Interviewer: The target is a cupin domain-containing protein from Hyphomicrobiales: MEVGVWECTPGRFKAARETNSEICHIVSGRVSLHNSDGTSRDVGPGEMLVLPIGWRREWTIHEKTRKLYILHFMG

The starting antibody Fv, numbered sequentially along each of its heavy (HC) and light (LC) chains, is: VH: QVQLQQPGAELVMPGASVKLSCKASGYTYTNYYMHWVKQRPGEGLEWIGEIWSLDGDTNDNQKFKGKATLTVDKSSSTAYMQLSSLTSEDSAVYYCARQTYDEDTGSDIDYWGQGTSVTVSS VL: DIQMTQSPSSLSASLGGKVTITCKASQDVYKFLAWYQHKPGKGPRLLIHYTSTLEPGIPSRFSGSGSGRDYSFSISNLEPVDIATYYCLQLYRGLTFGAGTKLELK

Co-folded model of the target and the binder:
């Protein structure tokens, strides 16, 4: 299990939780998560994300974003 | 040194298909988008679509749906675009371009191939 | 789909002069806007990403600015090597290039 803080610059990328899961809290900034069906969800300060194993989505980082995260590793 | 290698030219018949390649070398990072871009003579740059290198998931410009099919071979670091049912409108230079993300510097399209010139004979 | 309107389509300017090119997006692109130089026989060259960040090795006489839907790009102290076609690119969702601006020296 790993706990930390991540800061990131605006941009976009795809990410996957293939062998781990993540719970994170957005401390500052703003992101969008894009689903495969074309819908999206904006996430901002005070909000929590749960990213289970098998989770796969595109992130768009709209402004410098800071998150507190917990990673749980399988095995 | 990062390079995206494309064949220089392809001469093809109307109605045929052609498969263009874009071989990446000089880097080991495997999480990127590969983009394909069309430029007809005297015209601007037109985005065809993108493919995510890790699982082959694509996002295509609707204008090119049914015309262009994007694939990737991770083991050879080569991206492909197949153009089908070729017409004179498909005669153009086709570029591949890599987009990456870095948490400190963000996203950009930092490397371009030199382009493949496709000529559809009349 | 996001459209990009780039102006002007061509420019003629003198050595040592300054030019400005603009791009307007059909919706907010959140500063995900880049500027490219394209010369015949070569792939496009990235000059500026995220509106105003110069790529390594790009001279400071190139600059960019903007926000929301409205973006601009400038070259000062024009040199003969700056003869090229310049494109903006939005990369917020998909990619959309501007139509390009051909730069010529008088």
């Amino acid at each position: 299990m790993e706990v930390g803080v991540w800061e990131c610059t605006p941009g976009r990328f795809k990410a996957a939780r293939e062998t781990n899961s993540e719970i994170c809290h957005i401390v500052s900034g703003r992101v969008s998560l894009h689903n495969s069906d074309g819908t999206s969800r904006d996430v901002g300060p005070g909000e929590m994300l749960v990213l289970p194993i098998g989770w796969r989505r595109e992130w768009t980082i709209h402004e410098k974003t800071r998150k507190l995260y917990i990673l749980h590793f399988m095995g | 040194q990062v390079q995206l290698q494309q064949p220089g030219a392809e001469l093809v018949m109307p109605g045929a298909s052609v498969k263009l390649s874009c071989k990446a070398s000089g880097y080991t990072y495997t999480n990127y988008y590969m983009h394909w871009v069309k430029q007809r003579p005297g015209e601007g740059l037109e985005w065809i679509g993108e493919i995510w290198s890790l699982d082959g998931d694509t996002n295509d410009n609707q204008k090119f749906k049914g015309k262009a099919t994007l694939t990737v071979d991770k083991s050879s670091s080569t991206a492909y675009m197949q153009l089908s049912s070729l017409t004179s409108e498909d005669s153009a230079v086709y570029y591949c371009a890599r987009q990456t993300y870095d948490e400190d510097t963000g996203s950009d399209i930092d490397y371009w191939g030199q382009g493949t010139s496709v000529t559809v004979s009349s | 789909d996001i459209q990009m309107t780039q102006s002007p389509s061509s420019l003629s300017a003198s050595l040592g002069g300054k030019v400005t090119i603009t791009c307007k997006a059909s919706q907010d692109v959140y500063k995900f806007l880049a500027w490219y130089q394209h010369k015949p026989g070569k792939g496009p060259r990235l000059l500026i990403h995220y509106t105003s960040t110069l790529e390594p090795g790009i001279p400071s006489r190139f600059s960019g600015s903007g926000s929301g839907r409205d973006y601009s790009f400038s070259i000062s102290n024009l040199e003969p090597v700056d003869i090229a076609t310049y494109y903006c690119l939005q990369l917020y969702r998909g990619l959309t290039f501007g139509a390009g601006t051909k730069l010529e020296l008088k």

Designer: Every structure and outcome here is a computed prediction, not a laboratory measurement.

Interviewer: LC Tyr50 rests against target Pro10. Does LC Y50D reduce predicted binding?

Designer: Yes, it reduces it, and the mutant has no reliable docking position. A charged aspartate is probably a poor neighbor for the nonpolar proline ring. The starting design remains the baseline.

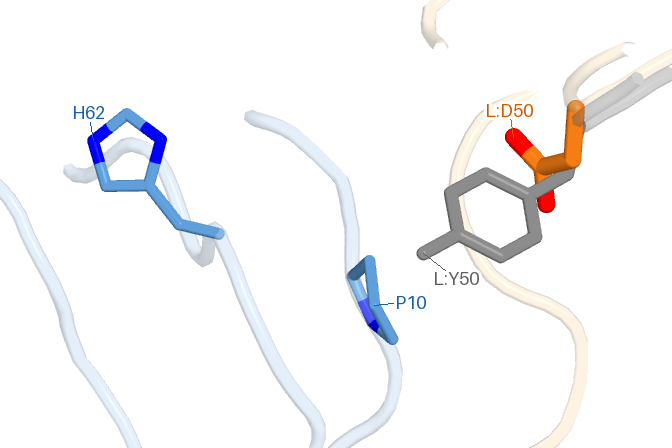
LC Y50D near target Pro10 and His62, with the old side chain gray, the new one orange and target residues blue. Only one of the repeated predictions is pictured each time, with dashes for its possible hydrogen bonds; some don't hold up in repeat predictions, and the text doesn't count them.

Interviewer: HC Gln99 hydrogen-bonds to target Arg12. HC Tyr101 lies against target Gly11 and Phe13 and bonds to the Thr9 backbone, while HC Gly106 grazes target Thr9 and Pro10. Could HC Q99L+Y101L+G106D boost affinity?

Designer: No, predicted binding falls sharply, and no convincing complex forms. Leucine side chains cannot supply those hydrogen bonds, and aspartate may crowd the loop, but the three effects cannot be separated.

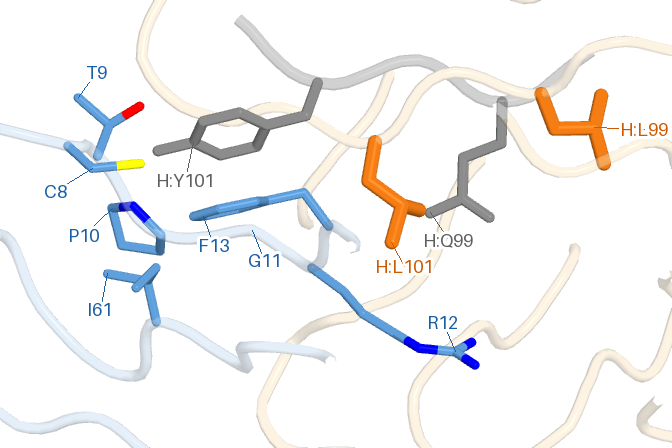
HC Y101L and Q99L beside target Thr9, Gly11, Arg12 and Phe13.

Interviewer: Does HC Q99E, changing only that hydrogen-bond partner of target Arg12, loosen the antibody's hold?

Designer: No, the modelled hold becomes firmer, and this is the new baseline. Glutamate forms a salt bridge with Arg12, probably helping by adding an opposite charge at the same reach. HC Asp55 also gains a bridge to target Lys14, while HC Asn31 loses its bond to that lysine's backbone.

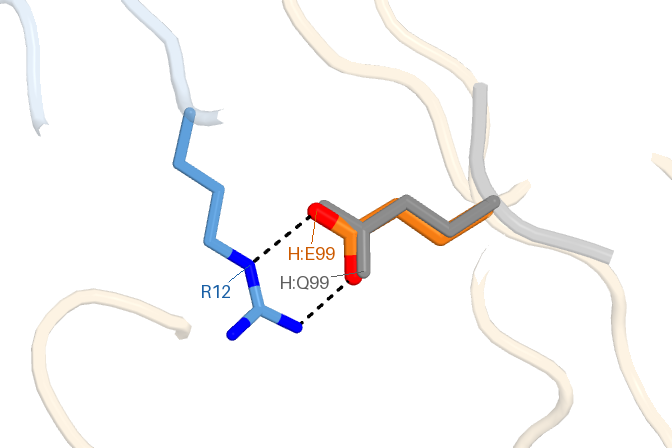
HC Q99E beside target Arg12.

Interviewer: HC Glu50 pairs with target Arg12 but sits near the like-charged target Glu58. LC Tyr30 brushes target Arg30 and His62, and LC Gly94 has no stable contact. Is HC E50R + LC Y30N + LC G94V predicted to bind better?

Designer: Yes, predicted better, and all three carry forward. HC Arg50 bridges to target Glu58, though it now has a like charge nearby in Arg12. LC Asn30 hydrogen-bonds to the target's His62 backbone, which LC Tyr50 releases. The backbones of LC Val94 and Leu91 both bond to target Arg12, and HC Asn31 recovers its bond. Together these gains plausibly outweigh the repulsion.

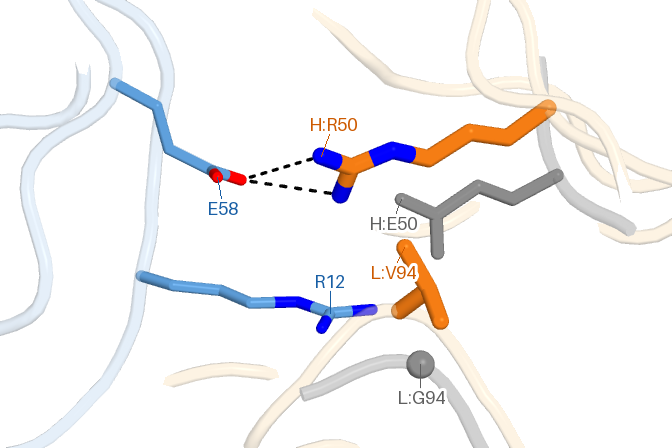
HC E50R and LC G94V with target Arg12 and Glu58.

Interviewer: LC Tyr50 still leans on target Pro10. Does LC Y50L reduce binding?

Designer: No, it increases predicted binding and joins the baseline. Leucine only skims target Thr9 and Pro10, while LC Leu91 gains packing against target Arg12. Given the aspartate result, this position seems to prefer an uncharged side chain without needing a ring.

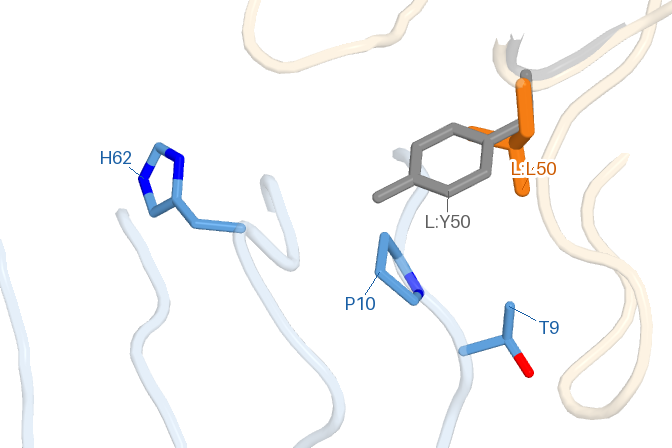
LC Y50L near target Thr9, Pro10 and His62.

Interviewer: HC Asp57 now forms salt bridges with target Lys14 and Arg56. Could HC D57V strengthen binding?

Designer: No, binding is expected to be far weaker, and the antibody cannot be placed with confidence. Valine has no charge to offer this basic patch, which probably explains the loss.

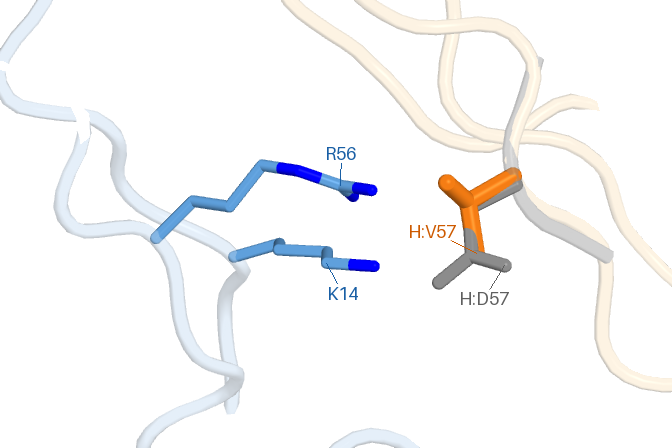
HC D57V overlaid on the baseline pose, with target Lys14 and Arg56.

Interviewer: LC Leu91 nestles against target Arg12 and hydrogen-bonds to it through its own backbone. Does LC L91I weaken the hold?

Designer: No, the predicted hold is about the same. Both contacts persist, as seems reasonable for a hydrophobic side chain of equal size. The baseline keeps leucine.

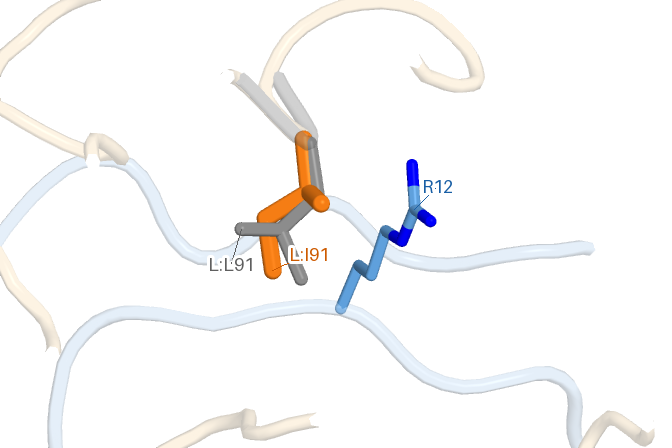
LC L91I beside target Arg12.

Interviewer: At that same contact with target Arg12, is LC L91G predicted to be the better binder?

Designer: No, predicted far worse, with no dependable bound arrangement. Glycine could in principle keep the backbone bond, so the side chain probably matters for packing and for steadying the loop.

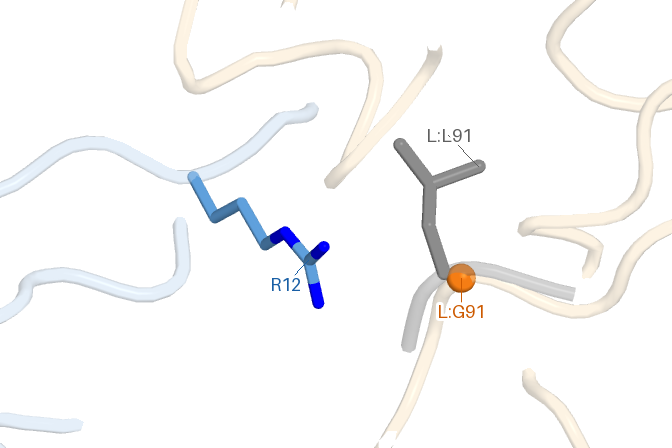
LC L91G overlaid on the baseline pose, with target Arg12.

Interviewer: HC Tyr29 makes no lasting contact with the target. Does HC Y29S reduce binding?

Designer: No, predicted binding holds. Serine makes no lasting contact either, so the position appears to contribute little. The baseline is unchanged.

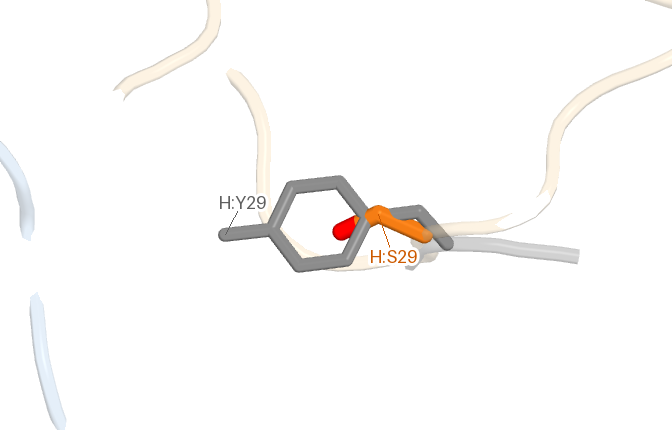
HC Y29S, with no target residue close enough to draw.

Interviewer: HC Glu99 presses against target Arg12 and forms a salt bridge with it. Could the reversion HC E99Q boost affinity?

Designer: No, computed binding drops steeply. Glutamine hardly reaches Arg12, and HC Tyr101 and LC Leu91 lose their packing on it. The negative charge may matter even more now that HC position 50 is arginine instead of glutamate.

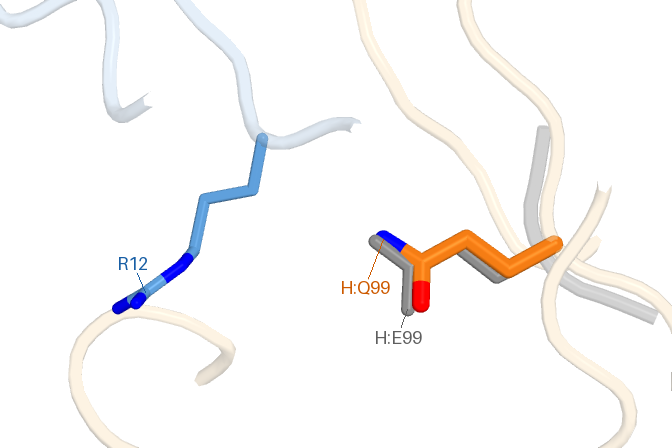
HC E99Q beside target Arg12.

Interviewer: HC Asp55 pairs with target Arg56, the HC Asp104 backbone bonds to target Thr9, and LC Phe32 covers target Pro10, Gly11 and Thr60. Does HC D55Y + HC D104I + LC F32Y loosen the hold?

Designer: Yes, the modelled hold is much weaker, and no trustworthy pose emerges. Losing a salt bridge or forcing a hydroxyl into a packed site could be responsible, but no substitution is isolated.

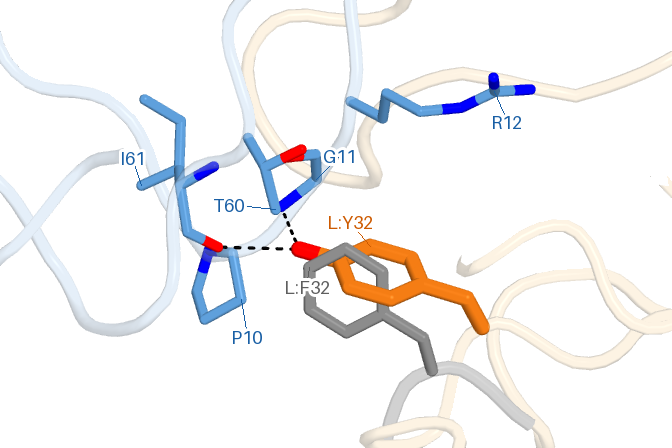
LC F32Y among target Pro10, Gly11, Arg12, Thr60 and Ile61.

Interviewer: HC Asp104 has that backbone bond, HC Asp108 has no consistent contact, and LC Leu91 touches target Arg12. Is HC D104K + HC D108K + LC L91I predicted to bind better?

Designer: No, predicted comparable, so the baseline stands. HC Lys104 keeps the bond to target Thr9, HC Lys108 stays unengaged, and LC Ile91 keeps both contacts. The charge reversals are probably tolerated because neither side chain grips the target.

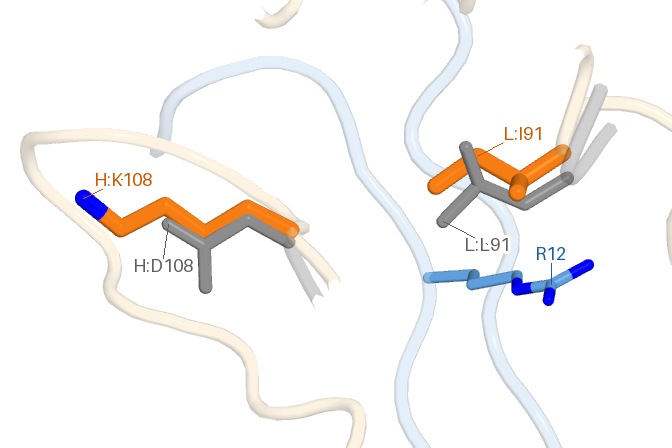
LC L91I and HC D108K, with target Arg12.

Interviewer: HC Tyr33 lies against target Lys14 and hydrogen-bonds to target Glu58. HC Asp104 and LC Phe32 contact the target's Thr9 to Gly11 stretch. Does HC Y33N + HC D104N + LC F32W reduce binding?

Designer: Yes, predicted binding is greatly reduced. HC Asn33 merely brushes target Arg12, while HC Asn104 keeps its backbone bond. LC Trp32 extends onto Arg12, where LC Leu91 loses its packing and LC Val94 its bond. Both the missing tyrosine and the bulkier ring may contribute, despite new contacts from HC Trp52 to target Phe13 and Glu58.

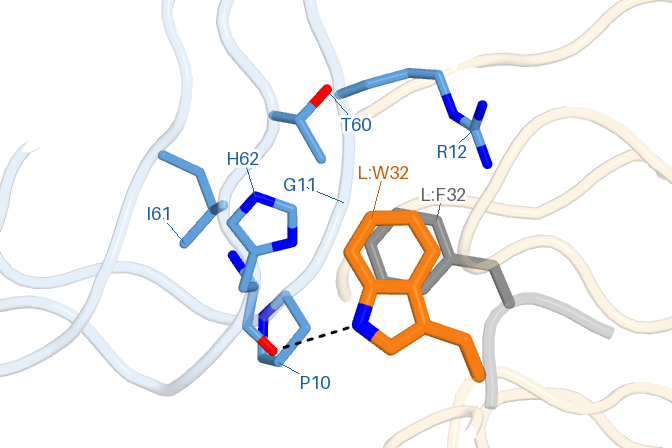
LC F32W among target Pro10, Gly11, Arg12, Thr60 and His62.

Interviewer: LC Asn30 bonds to the target's His62 backbone, while the backbones of HC Asp104 and LC Val94 bond to target Thr9 and Arg12, respectively. Could HC D104K + LC N30Y + LC V94G improve binding?

Designer: No, binding is expected to fall a long way. HC Lys104 keeps its bond, but both LC positions lose theirs, and LC Tyr92 loses one to target His62. Since that lysine is tolerated in another mutant, the LC reversions are the likelier cause.

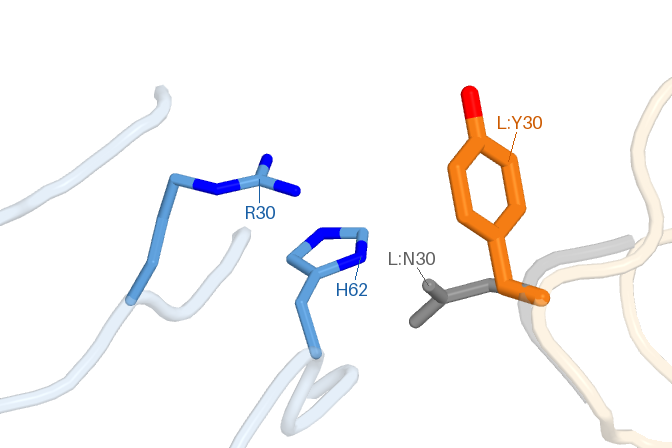
LC N30Y near target Arg30 and His62.

Interviewer: HC Ser107 hydrogen-bonds to the backbone of target Arg12. Does HC S107F weaken the hold?

Designer: Yes, the predicted hold is far weaker. Phenylalanine lies against target Gly11 and Arg12 but cannot make the bond. HC Tyr101 also loses packing on target Trp6, and LC Leu91 on Arg12, suggesting that the ring displaces its neighbors.

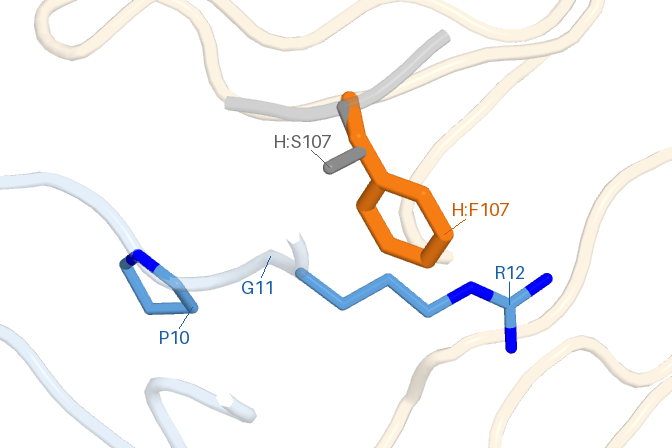
HC S107F beside target Pro10, Gly11 and Arg12.

Interviewer: HC Asp108 has no steady partner on the target. Is HC D108K alone predicted to be better?

Designer: No, predicted comparable, and it is not kept. Lysine finds no partner either, so charge here seems to matter little.

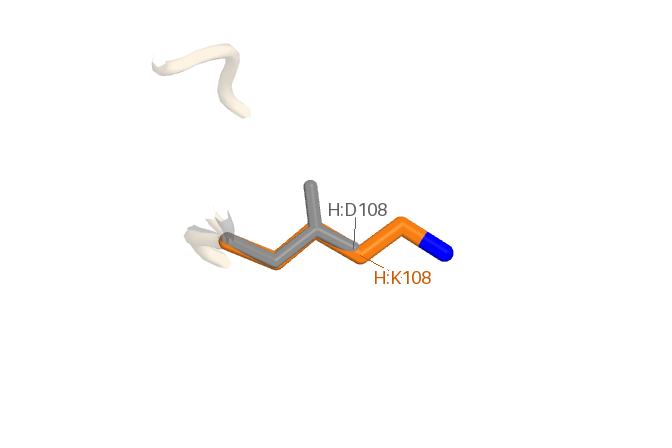
HC D108K, with no target residue near enough to show.

Interviewer: Returning to LC Asn30 and its bond to the target's His62 backbone, does LC N30S reduce binding?

Designer: Yes, it reduces predicted binding. Serine makes only glancing contact with His62, probably because it is too short to form the same bond.

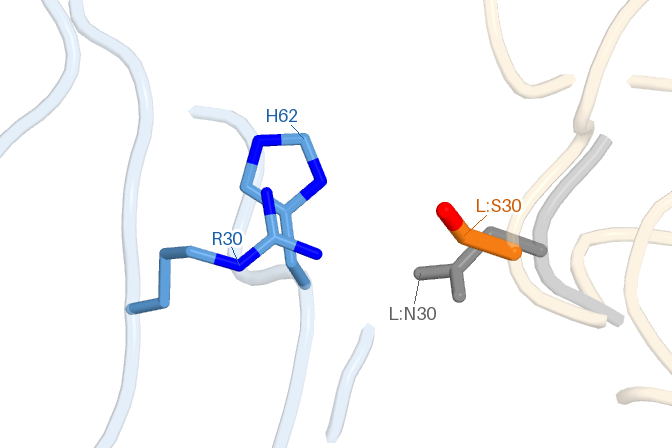
LC N30S near target Arg30 and His62.

Interviewer: HC Glu103 lies against target Trp6 and Cys8, hydrogen-bonds to Trp6, and pairs its backbone with target Thr9. HC Asp104 also bonds to Thr9, and HC Gly106 skims Thr9 and Pro10. Could HC E103D+D104Q+G106F boost affinity?

Designer: No, computed binding is far poorer, with no well-defined complex. HC position 104 keeps its bond with other side chains, so the shortened acid or the bulk replacing glycine is more suspect, though neither is isolated.

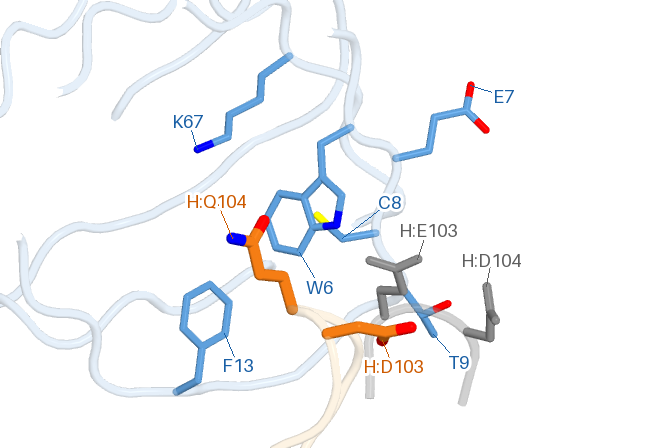
HC E103D and D104Q overlaid on the baseline pose, near target Trp6, Cys8 and Thr9.

Interviewer: Which design is best overall?

Designer: The one carrying HC E50R+Q99E and LC Y30N+Y50L+G94V. It has a confidently modelled interface and is predicted to bind far better than the start: VH: QVQLQQPGAELVMPGASVKLSCKASGYTYTNYYMHWVKQRPGEGLEWIGRIWSLDGDTNDNQKFKGKATLTVDKSSSTAYMQLSSLTSEDSAVYYCARETYDEDTGSDIDYWGQGTSVTVSS VL: DIQMTQSPSSLSASLGGKVTITCKASQDVNKFLAWYQHKPGKGPRLLIHLTSTLEPGIPSRFSGSGSGRDYSFSISNLEPVDIATYYCLQLYRVLTFGAGTKLELK

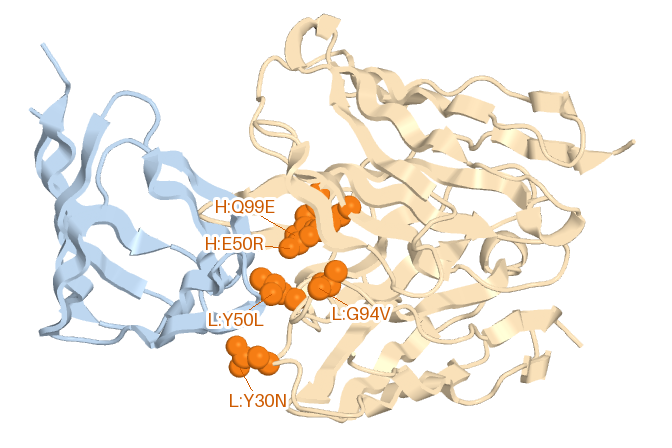
The final complex, with the target pale blue, the binder pale orange and side chains that differ from the start as orange spheres.

Interviewer: What does this target want from a binder?

Designer: The predictions favor surrounding target Arg12 with glutamate at HC 99, a small hydrogen-bonding side chain at HC 107, leucine or isoleucine at LC 91, and backbone bonds from LC 91 and Val94. They also favor an acid at HC 57 facing target Lys14 and Arg56, asparagine at LC 30 reaching the target's His62 backbone, and leucine at LC 50.

Other preferences rest on combined substitutions and are less certain: HC Arg50 and Tyr33 at target Glu58, HC Asp55 at target Arg56, and HC Tyr101, HC Glu103 and LC Phe32 along the target's Trp6 to Phe13 stretch.

HC 29, 108 and probably 104 leave room for variation. The predictions argue against neutralizing HC 57 or 99, placing aspartate at LC 50, shortening LC 30, removing the LC 91 side chain, or putting a large ring at HC 107.